# Mutations in a minibinder against a bacterial four helix bundle protein

The target is a bacterial four helix bundle protein: MVVKSFEDLNVWQRARELINRIYTVTKNTKFSYDRGLTDQIRRAAVSIMSNISEGFERGSNVEFIQFLYIAKASCGEVRCQLIIAFDQGYIDEKDFIEIKEMTMKVSGMIGNLIAYLRKSKLKGTKFKKANKKSIKEELDEILEKYTSKKH

Starting binder: DETPKERARYLIGAAWFALDRKGGDAELERVLDAAGEELDEAGDRPPRRRLRRLLDAFAVAADVLREDEEFAEVAAREFSYLRRAAERAPD

Here is the predicted structure of the unmutated complex.
């Protein structure tokens, strides 16, 4: 199966879960009365998903990385706004810890994807199978050596 | 030159993207999540114990994702590097 759409990306799916969670907690009575913070954190959260999606649709690694950095910055904005919401008593400690961890995980996954895209074969580097040994067989040999020496 | 942390992050990213191509695997997702957390907590020169835990996670990923040729190429190179880095790492 190949990645045909940004919906197939795990990072996008995790961002979707985060955004749904943020919309749920911003409907809490105390939180909802602070319309300024509610609007800001919802905009920052939506920006995470939107930039992953737009970067994917651009079709080049260079542009995807540019949009992924914007998405990662939006994760930082959400984390900051969650701290504000917690300090104001809008969300309890359980929800704060959970949503902050979700935000940091999405940020980390974006970072991992950026690191991968920088070095991917789409930078004009082509990978070939070995003439006499498949890359799968080569990996299996490496793993066998690791497993036999593991202690 | 890249640090062991940077090389591990690249391998985690390659594993996630290969998992995206495969269409998911709940057990591997948990393994990769734990590896990401382990790496985020680590400094640029992780101690041997952390590198071994990362290598254990990557062995699971390679077992699940070995049919993905793009991932297999990245894994063969980066796993070998990280195993050697773990052997040289202190503590």
């Amino acid at each position: 199966m190949v990645v045909k759409s940004f919906e197939d990306l795990n990072v996008w799916q995790r961002a979707r879960e985060l955004i749904n969670r943020i919309y749920t907690v911003t409907k809490n009575t105390k939180f909802s009365y602070d319309r300024g913070l509610t609007d800001q954190i919802r905009r920052a959260a939506v920006s995470i998903m939107s930039n992953i999606s737009e970067g994917f649709e651009r079709g080049s690694n260079v542009e995807f990385i540019q949009f992924l950095y914007i998405a990662k910055a939006s994760c930082g904005e959400v984390r900051c706004q969650l701290i504000i919401a917690f300090d104001q008593g809008y969300i309890d400690e359980k929800d704060f810890i959970e949503i902050k961890e979700m935000t940091m995980k999405v940020s980390g996954m974006i970072g991992n994807l950026i690191a991968y895209l920088r070095k991917s074969k789409l930078k004009g580097t082509k990978f070939k199978k070995a003439n006499k040994k498949s890359i799968k067989e080569e990996l299996d040999e490496i793993l066998e050596k690791y497993t036999s020496k593991k202690h | 030159d890249e640090t062991p942390k940077e090389r591990a992050r690249y391998l985690i990213g390659a594993a996630w993207f290969a998992l995206d191509r495969k269409g998911g695997d709940a057990e591997l997702e948990r393994v990769l999540d734990a590896a990401g957390e382990e790496l985020d907590e680590a400094g640029d020169r992780p101690p041997r114990r952390r590198l071994r835990r990362l290598l254990d996670a990557f062995a699971v990923a390679a077992d699940v994702l070995r049919e993905d040729e793009e991932f297999a190429e990245v894994a063969a190179r980066e796993f070998s590097y990280l195993r050697r880095a773990a052997e040289r790492a202190p503590d």

Every structure and binding outcome here is computed rather than measured.

## I12Y

What happens when binder Ile12, in helix 1, becomes tyrosine?

Prediction: I12Y is far less likely to bind than the starting design, by the model. Ile12 rests against target Asn112, whereas the variant cannot be placed reliably. The aromatic ring is probably too bulky for this spot.

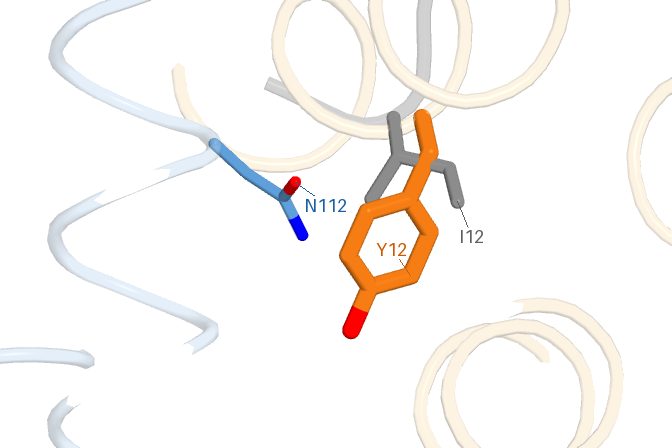
I12Y beside target Asn112, with the old side chain gray, the new one orange and target residues blue. Each close-up shows one of several predicted models, with close polar atoms joined by dashes; only those that persist from model to model count as bonds in the text.

## F79I

How does isoleucine compare with binder Phe79 in helix 4?

Prediction: Predicted affinity rises sharply, and the F79I variant becomes the incumbent, the design that further mutations build on. Phe79 lies against target Ile142, Leu143 and Tyr146, but Ile79 has no lasting partner. The binder shifts, and its Leu55 and Asp56 also leave Tyr146. The ring may have been holding a less favorable arrangement.

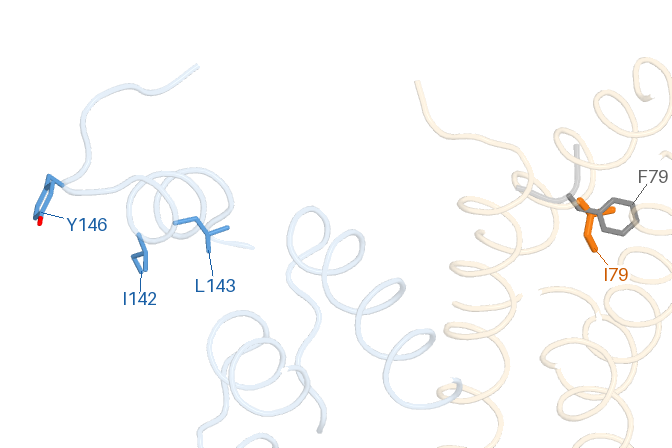
F79I with target Ile142, Leu143 and Tyr146.

## D33Q and R77Q

What if binder Asp33 (helix 2) and Arg77 (helix 4) both become glutamine?

Prediction: The pair comes out far behind in the prediction. Gln33 still touches target Lys105 but loses the salt bridge to target Arg14. R77Q removes a positive charge near target Lys123, which should ease repulsion, so the lost bridge is the likelier cause.

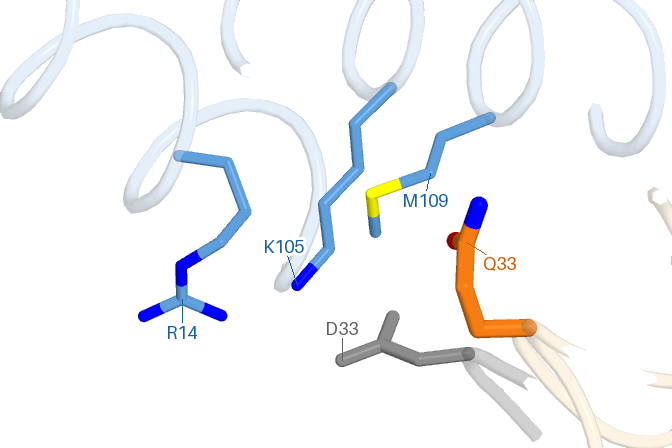
D33Q with target Arg14, Lys105 and Met109.

## E37D and E78A

What comes of shortening binder Glu37 (helix 2) and Glu78 (helix 4)?

Prediction: The modelled interaction gets much weaker, leaving no dependable placement. Glu37 forms a salt bridge with target Lys105 that aspartate may be too short to keep. Glu78 only grazes target Lys119, but its loss could also contribute.

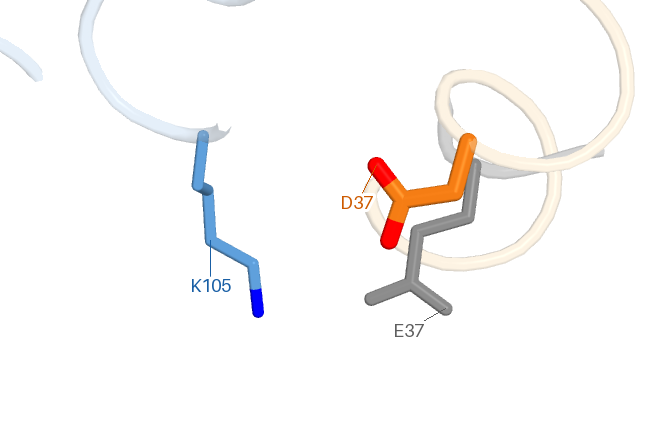
E37D overlaid on the incumbent's pose, with target Lys105.

## K22N and E70W

How does the binder fare with asparagine at 22 (helix 1) and tryptophan at 70 (helix 4)?

Prediction: Together they are predicted to be strongly deleterious, and no convincing complex forms. Lys22 hardly meets target Met1, while Glu70 hydrogen-bonds to target Tyr116. Trading that acceptor for a large ring plausibly does more of the harm.

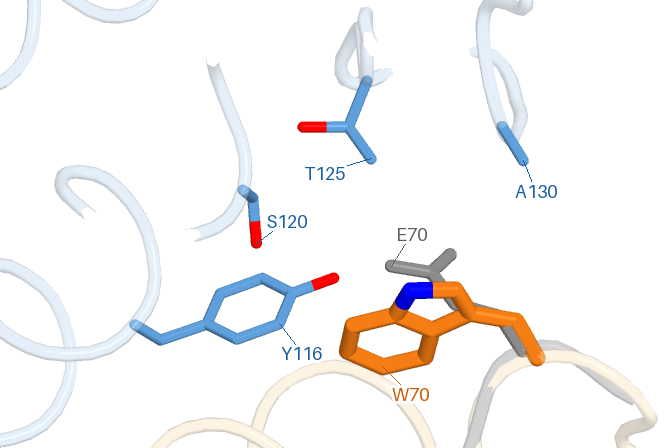
E70W overlaid on the incumbent's pose, with target Tyr116, Ser120, Thr125 and Ala130.

## V74I

What does one extra carbon do at binder Val74 in helix 4?

Prediction: V74I comes out ahead in the prediction and is carried forward. Valine brushes target Lys123, and isoleucine brushes target Tyr116 instead. It may fit better beside the ring, though such faint contacts explain little.

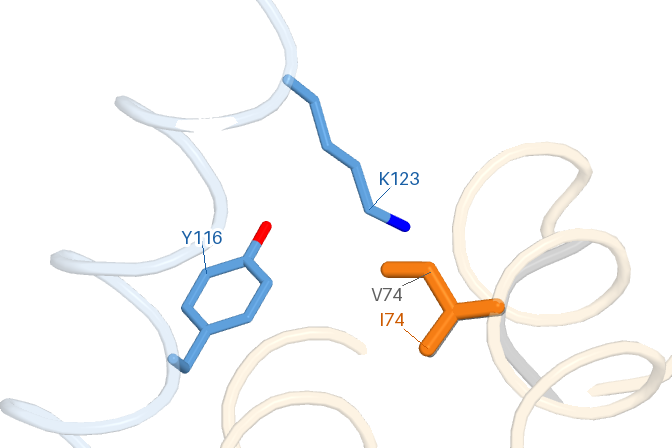
V74I with target Tyr116 and Lys123.

## I12L and E29P

What follows when binder Ile12 becomes leucine and Glu29, in helix 2, becomes proline?

Prediction: The modelled interaction gets stronger, and both mutations join the incumbent. Leu12 keeps the contact with target Asn112. Glu29 skims target Asn10 and Arg14, Pro29 only Arg14, and binder Asp33 stops resting on target Lys105. Leucine's branching may fit better, but neither mutation can be credited alone.

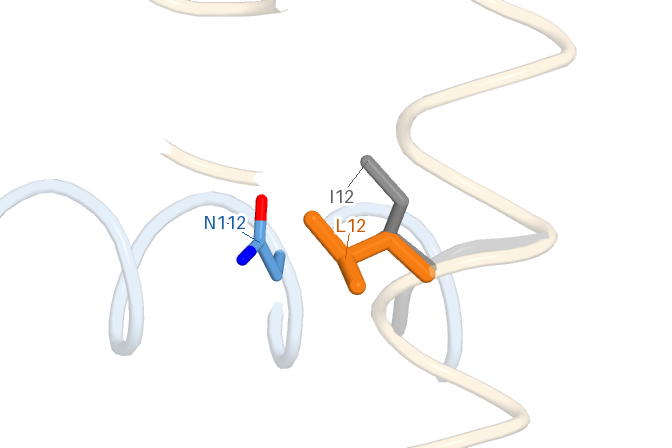
I12L with target Asn112.

## P29K and E78G

What about lysine at binder position 29 with glycine at 78?

Prediction: Predicted affinity falls steeply, and the binder's placement becomes uncertain. Pro29 and Glu78 only lightly touch target Arg14 and Lys119, respectively. Lysine could repel Arg14, while glycine removes a negative charge and could loosen helix 4.

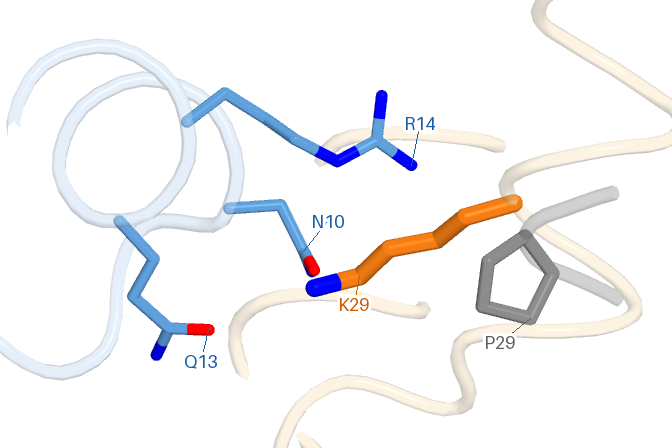
P29K overlaid on the incumbent's pose, with target Asn10, Gln13 and Arg14.

## W16L

How does leucine compare with binder Trp16 in helix 1?

Prediction: By the model, W16L is much less likely to bind. Tryptophan spans target Asn10 and Met109, whereas leucine meets target Asn112 instead. Binder Asp33 gains a salt bridge to target Lys105, apparently too little to replace the broad ring's packing.

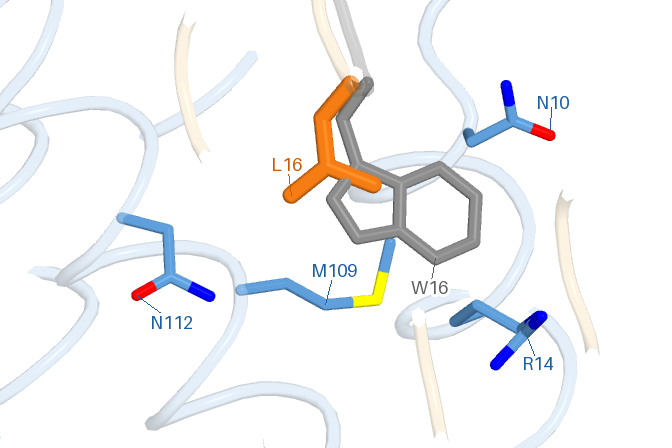
W16L with target Asn10, Arg14, Met109 and Asn112.

## E2R and F17H

What if binder Glu2, in a loop, becomes arginine and Phe17, in helix 1, histidine?

Prediction: The variant comes out behind in the prediction. At position 2, a salt bridge with target Lys119 gives way to neighboring like charges. His17 keeps target Leu113 and Tyr116 but loses Val3 and Leu9, and the binder shifts. Repulsion, reduced hydrophobic contact or both could be responsible.

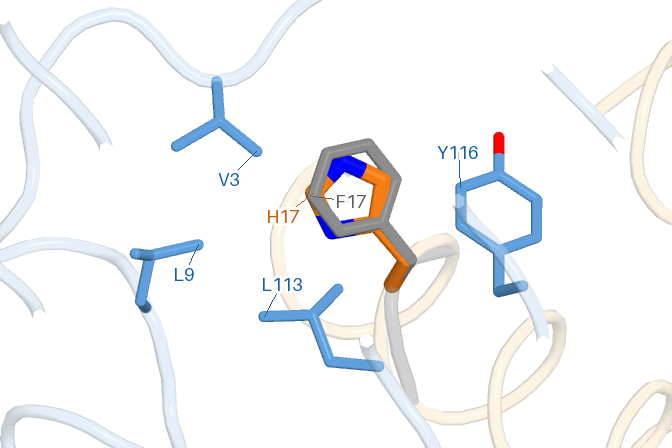
F17H with target Val3, Leu9, Leu113 and Tyr116, the old binder overlaid on the new pose.

## Y10E

What does glutamate do in place of binder Tyr10 in helix 1?

Prediction: Y10E is predicted to be deleterious. Tyrosine lies against target Tyr116 and Lys119; glutamate adds a salt bridge to Lys119 but leaves Tyr116. Although binder Glu70 and Ile74 now press against that ring, the aromatic contact seems worth more.

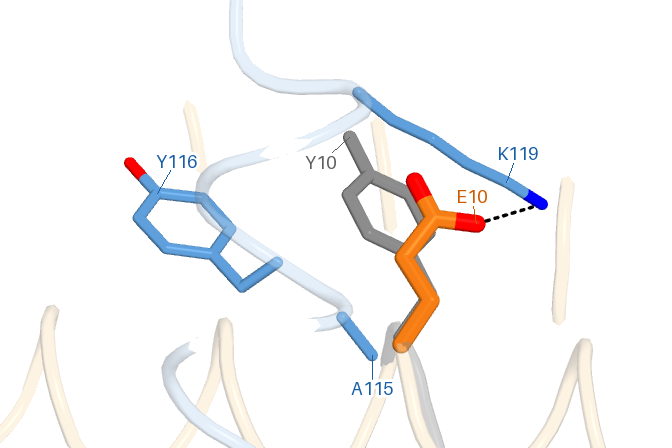
Y10E with target Ala115, Tyr116 and Lys119.

## D20T

What happens when binder Asp20, in helix 1, becomes threonine?

Prediction: With D20T, predicted affinity falls. Aspartate touches target Leu9 and hydrogen-bonds to both the backbone and side chain of target Asn10. Threonine sits against target Val3 and Asp8 and keeps only the side-chain bond, suggesting that the backbone bond matters.

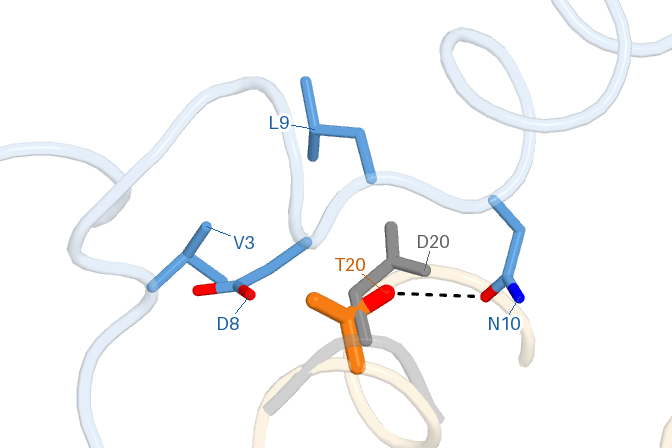
D20T with target Val3, Asp8, Leu9 and Asn10.

## R21M

How does methionine fare in place of binder Arg21 in helix 1?

Prediction: R21M weakens the modelled interaction. Arginine lies along target Met1 and Val2, while methionine meets Val3. Binder Phe17 also loses target Leu9 and Leu113, so part of the cost may be disturbed packing nearby.

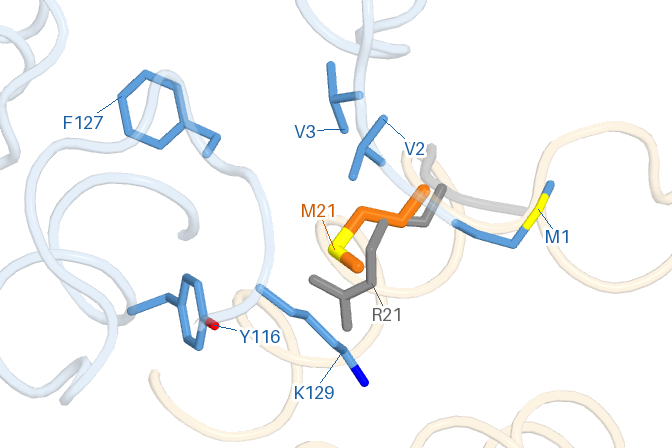
R21M with target Met1, Val2, Val3, Tyr116, Phe127 and Lys129.

## P29I

What if binder Pro29 becomes isoleucine?

Prediction: P29I is predicted to be neutral, so proline stays. Isoleucine grazes target Asn10 as well as Arg14, and binder Asp33 gains a salt bridge to target Lys105. This peripheral position seems to accept either uncharged residue.

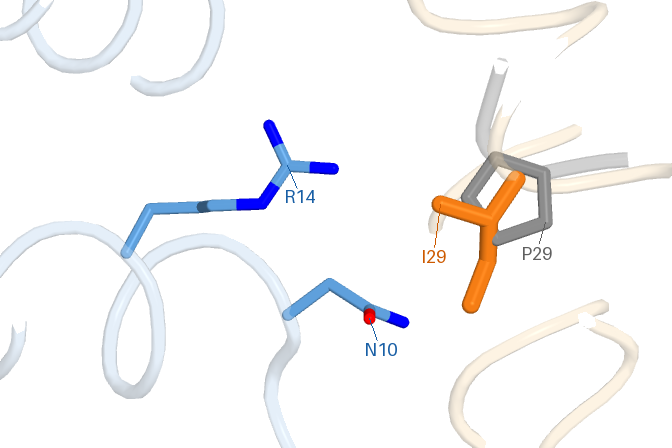
P29I with target Asn10 and Arg14.

## E73D

What does shortening binder Glu73, in helix 4, do?

Prediction: E73D comes out about level in the prediction and is not kept. Neither acid has a persistent target partner in this pose, which probably explains the indifference.

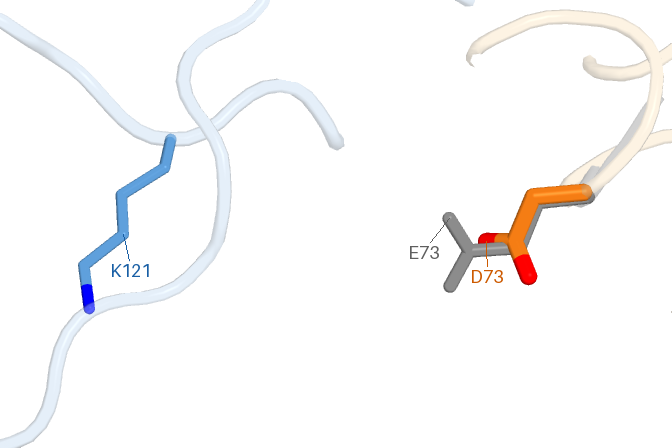
E73D with target Lys121.

## R9N and F17M

What follows when binder Arg9 becomes asparagine and Phe17 methionine, both in helix 1?

Prediction: Predicted affinity is about unchanged, and the incumbent stays. Asn9 keeps the hydrogen bond to target Asn112 but loses arginine's packing there and on target Ala115. Met17 retains target Val3, Leu9 and Tyr116, losing Leu113. The binder shifts to reach target Leu139 and Tyr146, which may offset these losses.

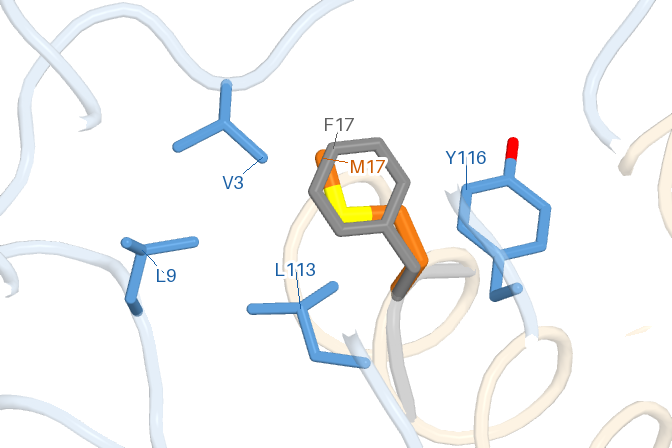
F17M with target Val3, Leu9, Leu113 and Tyr116, the old binder overlaid on the new pose.

## I12L, E29P, V74I and F79I together

The best design carries these four mutations and comes out far ahead of the start, with a confidently predicted interface.

Final binder: DETPKERARYLLGAAWFALDRKGGDAELPRVLDAAGEELDEAGDRPPRRRLRRLLDAFAVAADVLREDEEFAEIAAREISYLRRAAERAPD

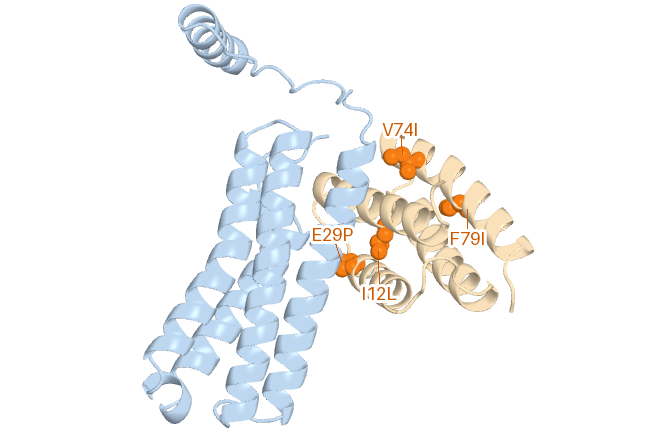
The final complex, target pale blue and binder pale orange, with the I12L, E29P, V74I and F79I side chains as orange spheres.

## What does this target want from a binder?

The predictions favor an interface carried by binder helix 1. Single mutations support aromatic Tyr10 against target Tyr116, broad Trp16 across target Asn10 and Met109, Asp20 hydrogen-bonding to target Asn10, and long Arg21 along the target's first residues. Binder position 12 appears to suit a medium aliphatic side chain, and position 17 a sizeable hydrophobic one.

With less certainty, since the evidence comes from paired mutations, they favor acids at binder positions 33, 37 and 70, facing target Arg14, Lys105 and Tyr116. In helix 4, isoleucine is preferred over valine at 74 and phenylalanine at 79, despite little direct contact.

The predictions argue against tyrosine at binder position 12 and against giving up the rings at 10 or 16. More tentatively, they disfavor removing binder Glu78 or adding positive charge near target Arg14 or Lys119.